The target is a DUF2017 family protein from Limisphaerales, possibly a single domain of it: MKLLEKNDKEVVFWLHPDEHKALLLVLNQYPVLKENYQSLTKSQDPKLAEAAQELLRQSLAEQKAENLRFKQNFMVEGRHLKKSGRGWKMILQAHEIERLLQVLNDVRVGLWYQLDCPENTKPTSWLGEDAEKLEKYWMMEISGALEWNLIELMENFGY

The starting design is a 76-residue minibinder: MKKFIKEKFPGNASRARRDLLRQLKNEGDKNVEKLMEALQELMEEFPDSPEDRRVVEWFFMSLFVALIELMREERK

Modelled complex:
Amino acid sequence: MKLLEKNDKEVVFWLHPDEHKALLLVLNQYPVLKENYQSLTKSQDPKLAEAAQELLRQSLAEQKAENLRFKQNFMVEGRHLKKSGRGWKMILQAHEIERLLQVLNDVRVGLWYQLDCPENTKPTSWLGEDAEKLEKYWMMEISGALEWNLIELMENFGY
Amino acid sequence: MKKFIKEKFPGNASRARRDLLRQLKNEGDKNVEKLMEALQELMEEFPDSPEDRRVVEWFFMSLFVALIELMREERK
């Protein structure tokens, strides 16, 4: 992934064909979790915890709806992705970059959660697992790599 | 290994990816095991420069995409 240009309104990235394919795979996984978050303290007073959980669910549902609209608009051919040479141009405003990062992070963290929150695992730690777990591991790594590449480019250019 | 990856994979990744996919089709789970072991060795040889790091990360991303596609094709 390369940064091609940045102006007051838009940032233009270039994606290798494999990066473009990876991005579409990750975006198609979103949303990963049906409910974005469960209460960590289910031993609390149910009525008090329920009110706080409901406000959180409403806020997360609104964020999810916005992320879904962004994803659908982003995947519309020619809107944000334009074929350019052997790769693709990705054209985003600052707030759209933030939204894309949120979607990528939600996919990565959602898959990490579904894999039982592994810590410091190596590729060989997943040998002998079923095909579904292996695919989740690989997708988690792809989404993380896309997220970090985008963050690194934005940091290097003072974003 | 880092210089070898740098010289081979940016210019030859599509060919290396195609050859790997062919091997995976022929031998199934044993090739996935060998691949994950090779990936772990490559990850343990962390690149010294940001440029070399990006080449290795791009190779991993490309490879994981190929593995997902292969696994999905086998489920059809």

The binder lays its fourth helix across two helical stretches of the target. Target residues A22, L25, W138, M139, I142 and L146 form a nonpolar surface, bordered by charged D18, E19, K21 and E135. All structures and binding outcomes here come from computed models, with nothing measured. Each mutant is built on the running best and compared with it.

## Mutant 1: L67V

Binder L67 rests against target W138. Shortening it to valine is expected to reduce affinity. No reliable pose emerges, but valine's shorter reach and weaker helix preference are plausible causes.

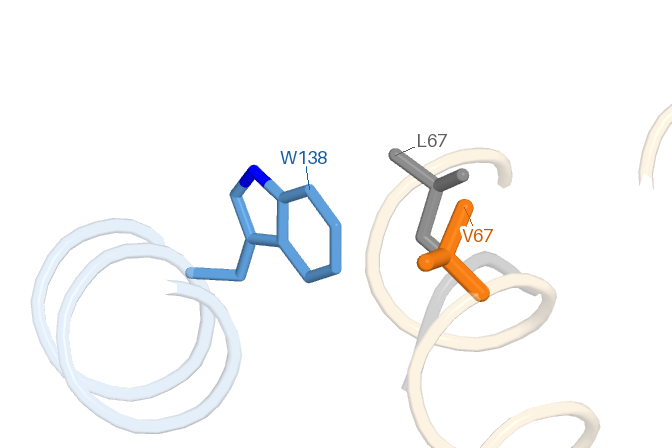
L67V beside target W138, with the old side chain gray, the new one orange and target residues blue. Dashes in these pictures mark polar contacts in a single prediction; only those that persist from model to model count as bonds in the text.

## Mutant 2: E37D

Binder E37 packs against target T124. With aspartate here, predicted affinity is essentially unchanged. D37 hydrogen-bonds to the same threonine, apparently an even trade, and the starting design stays.

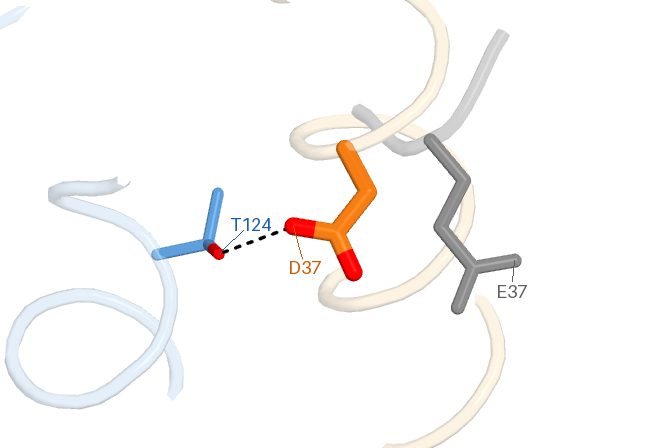
E37D near target T124.

## Mutant 3: L39E

Binder L39 has no consistent target contact. Glutamate leaves the modelled interface about as good as before, and is not kept. E39 reaches target K122 but also approaches the like charge of target E141, so the effects may cancel.

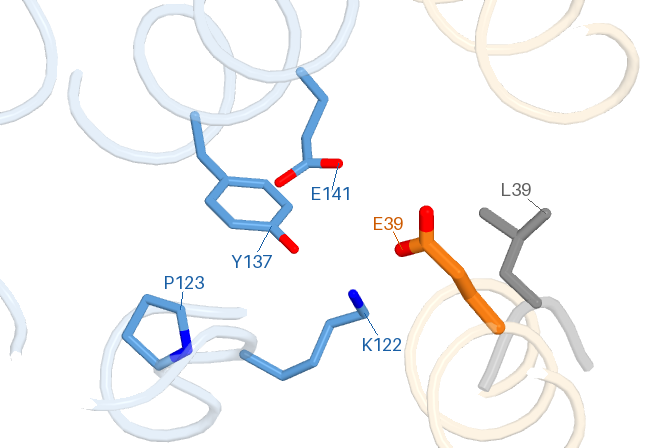
L39E with target K122, P123, Y137 and E141.

## Mutant 4: I68T + R72M

Binder I68 packs against target E135, W138 and M139, while binder R72 forms a salt bridge with that glutamate. The modelled interface deteriorates sharply, leaving no dependable pose. Giving up a nonpolar anchor and a charge pair together is the likely cause.

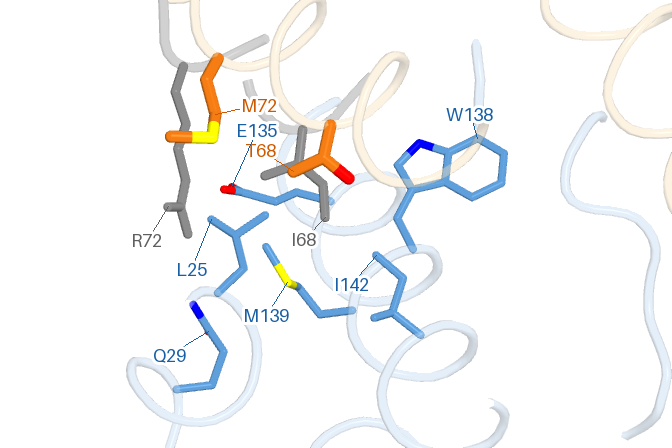
I68T + R72M among target L25, Q29, E135, W138, M139 and I142.

## Mutant 5: V32A + M61F + L67A + I68V

Binder V32 grazes target W138, which binder L67 and I68 both pack against. Binder M61 lies among target E19, A22, I142, A145 and L146. A large drop in affinity is expected, and the pose is uncertain. Three side chains shrink around one tryptophan while a fourth grows, so no single mutation can be blamed.

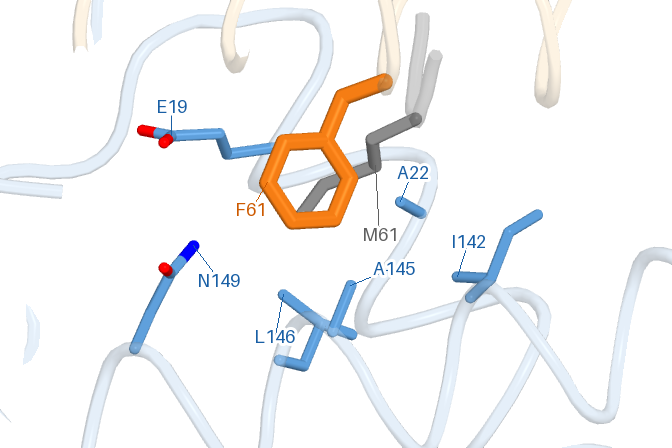
M61F among target E19, A22, I142, A145, L146 and N149.

## Mutant 6: I68T

This mutant changes only the isoleucine that touches target E135, W138 and M139. It is expected to reduce affinity, again without a trustworthy pose. A small polar side chain probably suits this largely nonpolar patch poorly. The greater loss in mutant 4 suggests that binder R72 also contributes.

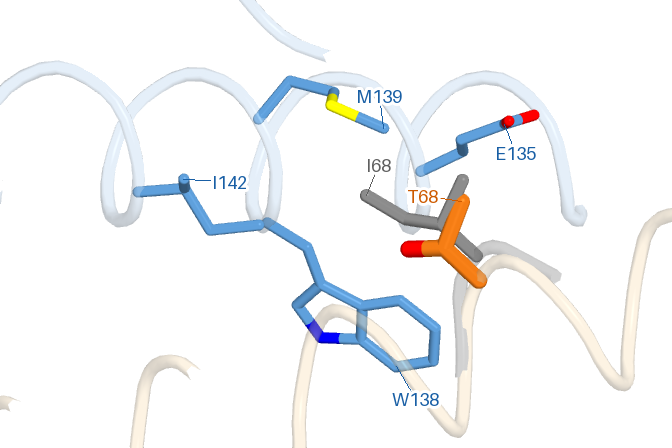
I68T beside target E135, W138, M139 and I142.

## Mutant 7: R17A

Binder R17 forms a salt bridge with target D18. Replacing it with alanine is expected to enhance affinity greatly, and this becomes the running best.

A17 makes no lasting contact, but the pose shifts. Binder S14 and R18 take over target D18, through a hydrogen bond and a salt bridge. Binder M36 and Q40 lose contacts, while binder K25, D29, K30 and V32 now engage the target loop around W126. The arginine may have held the binder in a less favorable position.

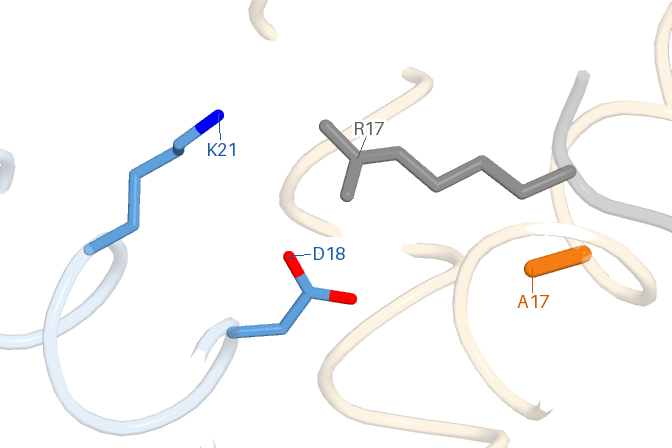
R17A near target D18 and K21.

## Mutant 8: E57Q + M61I

Binder E57 sits near the like charge of target E152, and binder M61 touches target E19, A22, I142 and L146. Predicted affinity hardly moves, so neither mutation is kept. Q57 packs against target W148 and N149, and I61 against target E19, A145 and L146. Lost contacts with the target loop may offset the relief of repulsion.

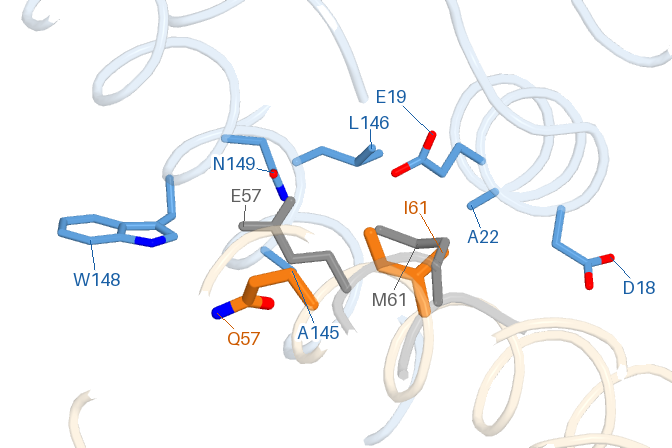
E57Q + M61I with target D18, E19, A22, A145, L146, W148 and N149.

## Mutant 9: R54E + F64M

Binder R54 lies against target K2, and binder F64 covers target W138, E141 and I142. The modelled interface neither improves nor deteriorates, and the running best stands. E54 gains a salt bridge with target K2 and a hydrogen bond to target H16. However, M64 leaves target E141 and several loop contacts disappear, perhaps balancing the gain.

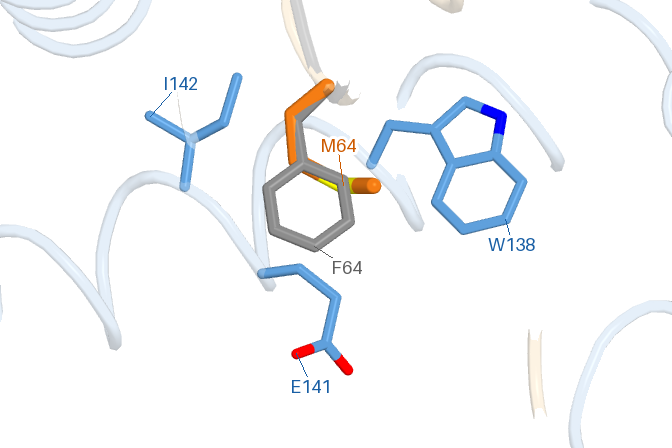
F64M beside target W138, E141 and I142.

## Mutant 10: F9I + R54E + E57Q + F64M

Binder F9 has no steady target contact. The other three residues lie by target K2 (position 54), E152 (position 57) and W138, E141 and I142 (position 64). The modelled interface improves, and all four mutations join R17A in the running best.

E54 hydrogen-bonds to target H16, and Q57 to target N149 and E152. M64 touches only target I142, I9 stays out of contact, and binder F60 gains target A145. Better matched polar groups at both rim positions may explain the gain, though no mutation is isolated.

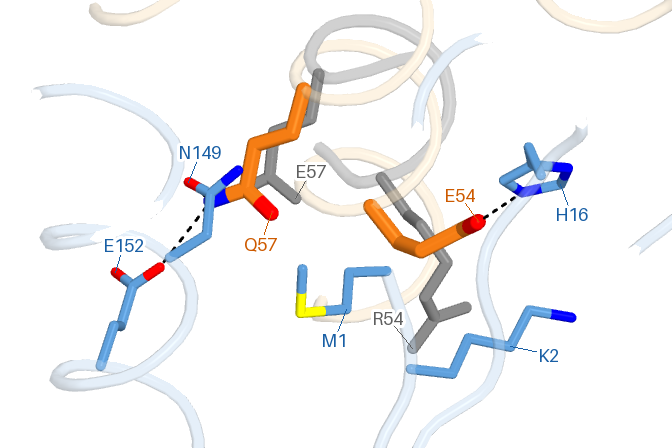
R54E + E57Q with target M1, K2, H16, N149 and E152.

## Mutant 11: M64F + L67M + L70V + E74K

Binder M64 touches target I142. Binder L67, L70 and E74 together cover target W126, L127 and W138. This combination is expected to reduce affinity. F64 regains target W138 and E141, but M67 loses target W126, V70 loses target L127, and K74 only brushes the surface. Backbone hydrogen bonds to the loop also vanish, suggesting a loosened hold there.

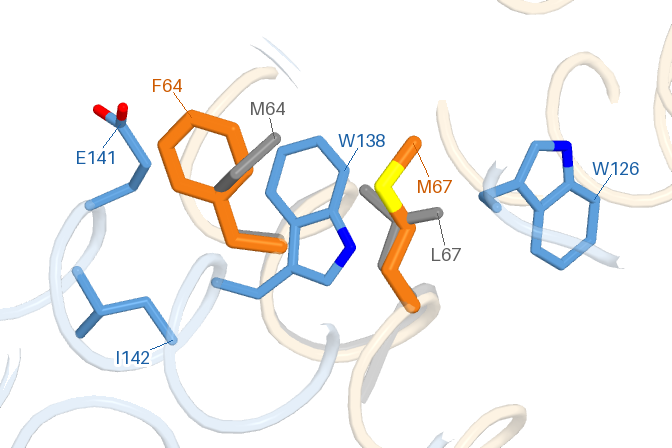
M64F + L67M with target W126, W138, E141 and I142.

## Mutant 12: R18E + L67V

Binder R18 pairs with target D18, close to target K21, and binder L67 spans target W126 and W138. The modelled interface deteriorates. E18 has no stable partner, and V67 reaches only target W138. Either loss could matter, and mutant 1 already argues against this valine.

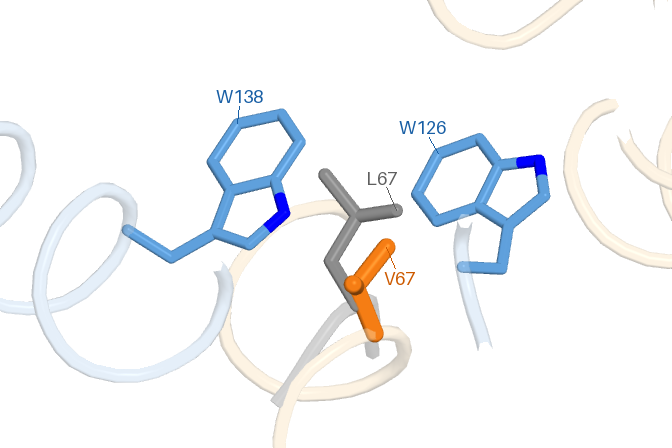
L67V beside target W126 and W138.

## Mutant 13: D29Q + E54N

Binder D29 makes a backbone hydrogen bond with target W126, while binder E54 contacts target K2 and H16. Lower affinity is expected. Q29 scarcely touches the tryptophan, and N54 trades the histidine for the backbone of target M1. Binder V32 also releases target T124, so weaker loop binding may contribute.

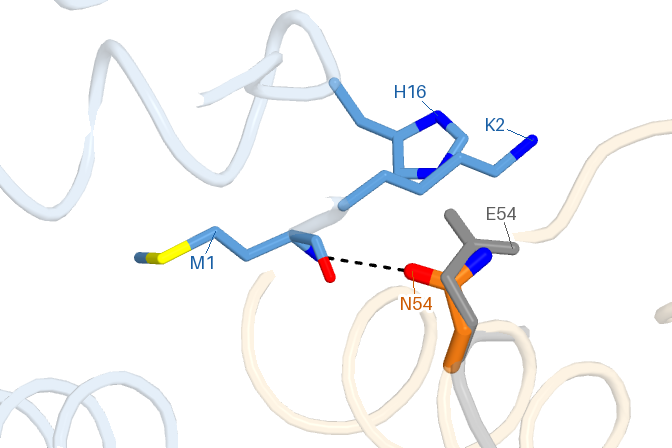
E54N near target M1, K2 and H16.

## Mutant 14: W58M + M61F

Binder W58 covers target H16 and E19, and binder M61 fills the space by target E19, A22, I142, A145 and L146. With both replaced, the modelled interface deteriorates. M58 retains only the histidine, while F61 gives up target A22 and I142 and picks up N149. A smaller residue at 58 and a rigid ring at 61 may fit less well together.

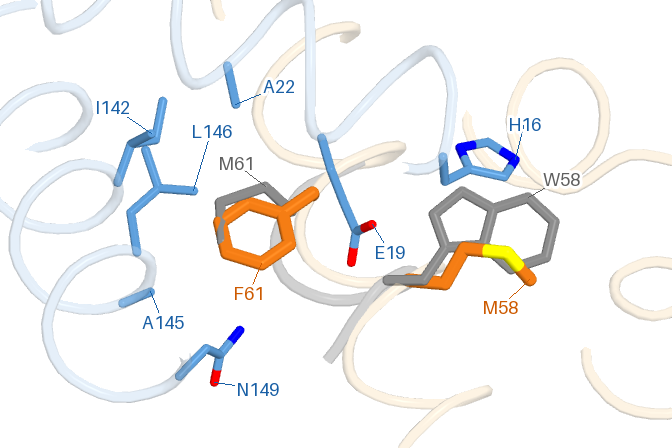
W58M + M61F with target H16, E19, A22, I142, A145, L146 and N149.

## Mutant 15: V32I + M64I

Binder V32 nestles against target P123 through W126 and W138, with a backbone hydrogen bond to target T124. Binder M64 touches target I142. The pair is expected to reduce affinity. The pose shifts, and although I64 adds target W138, I32 loses its contacts and binder L21, L24 and K25 leave the loop. Position 32 may lack room for another carbon.

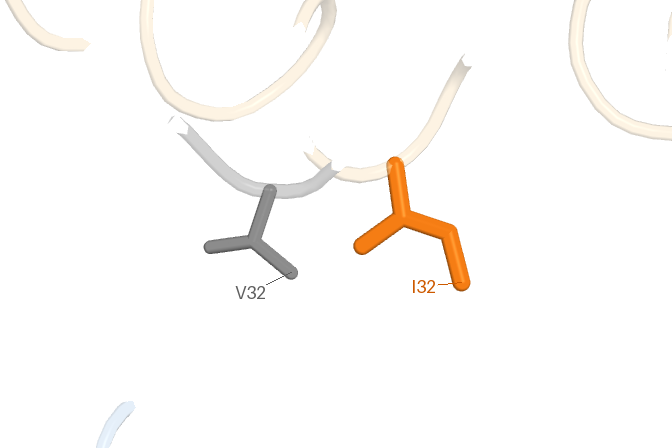
V32I, with the old binder laid onto the new pose and no target residue near enough to draw.

## Mutant 16: V32A + M61I

Binder V32 again starts against the target loop and W138, and binder M61 against target E19, A22, I142, A145 and L146. These mutations are expected to enhance affinity, and both enter the running best.

A32 loses target W138 but keeps the loop and its backbone hydrogen bond. I61 touches only target E19 and L146, while binder E54 gains target M1. The contacts do not clearly explain the improvement, though alanine may let the backbones settle more comfortably.

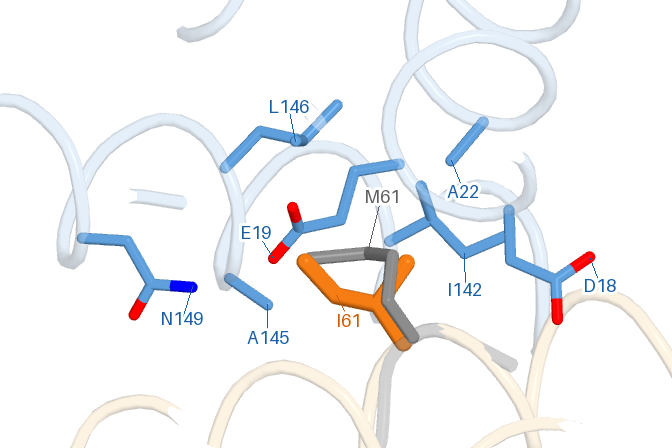
M61I among target D18, E19, A22, I142, A145, L146 and N149.

## Mutant 17: E33F + M71A

Binder E33 skims target T124, and binder M71 packs against target L127, L134 and E135. The modelled interface deteriorates. F33 only grazes target P123, and A71 hardly reaches target A131 and E135. Lost methionine packing is the likelier cause.

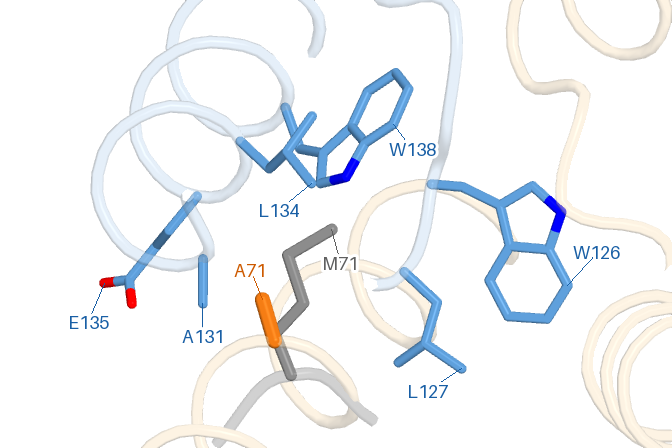
M71A with target W126, L127, A131, L134, E135 and W138.

## Mutant 18: K25D + D29S + L67I + L70G

Binder K25, D29, L67 and L70 all contact target W126 or L127, and L67 also meets target W138. Affinity is expected to fall steeply. The pose shifts, D25, S29 and G70 make no consistent contact, and I67 keeps only target W138. The set probably dismantles the loop's cradle, and glycine may also weaken the helix.

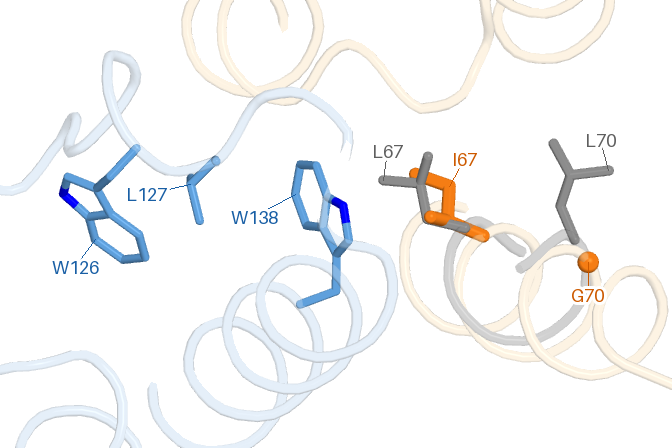
L67I + L70G near target W126, L127 and W138.

## Mutant 19: M43Y + L67A

Binder M43 has no regular target contact, whereas binder L67 bridges target W126 and W138. The modelled interface deteriorates markedly. Y43 also stays out of contact, A67 loses target W126, and binder L24 and A32 lose some loop packing. Removing the leucine is the more plausible cause.

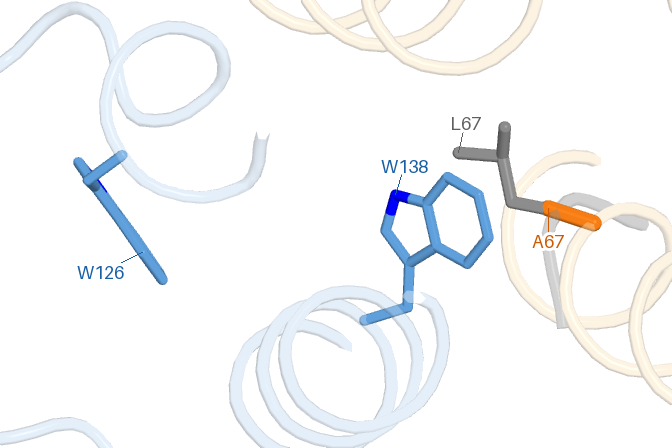
L67A beside target W126 and W138.

## What the target wants

The best design overall is mutant 16, carrying F9I + R17A + V32A + R54E + E57Q + M61I + F64M: MKKFIKEKIPGNASRAARDLLRQLKNEGDKNAEKLMEALQELMEEFPDSPEDREVVQWFFISLMVALIELMREERK

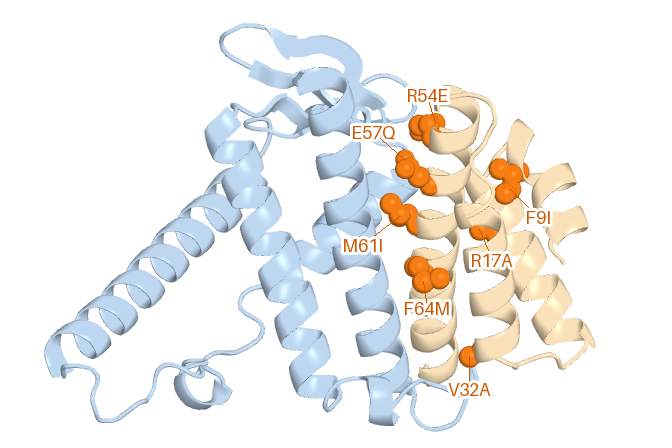
The final complex, with the target pale blue, the binder pale orange and side chains that differ from the start as orange spheres.

This design has a confidently modelled interface and much higher predicted affinity than the start. The predictions favor a nonpolar core, with binder L67 between target W126 and W138, binder I68 against target W138 and M139, and binder M71 against target L127 and L134. Every mutant that replaces one of these fares worse, although only L67V and I68T are tested alone.

The models also favor enclosing the target loop with binder L21, L24, K25 and L70, supported by backbone hydrogen bonds at binder positions 29, 30 and 32. A small residue appears to suit position 32, and an aliphatic one position 61.

At the rim, the favored arrangement pairs binder R18 with target D18, binder E69 with target K21, and binder R72 and R75 with target E135. Binder E54 and Q57 supply hydrogen bonds to target H16 and E152. The predictions argue against arginine at binder position 17, smaller or polar residues in the core, and mutations that gain a local contact while loosening the loop around target W126.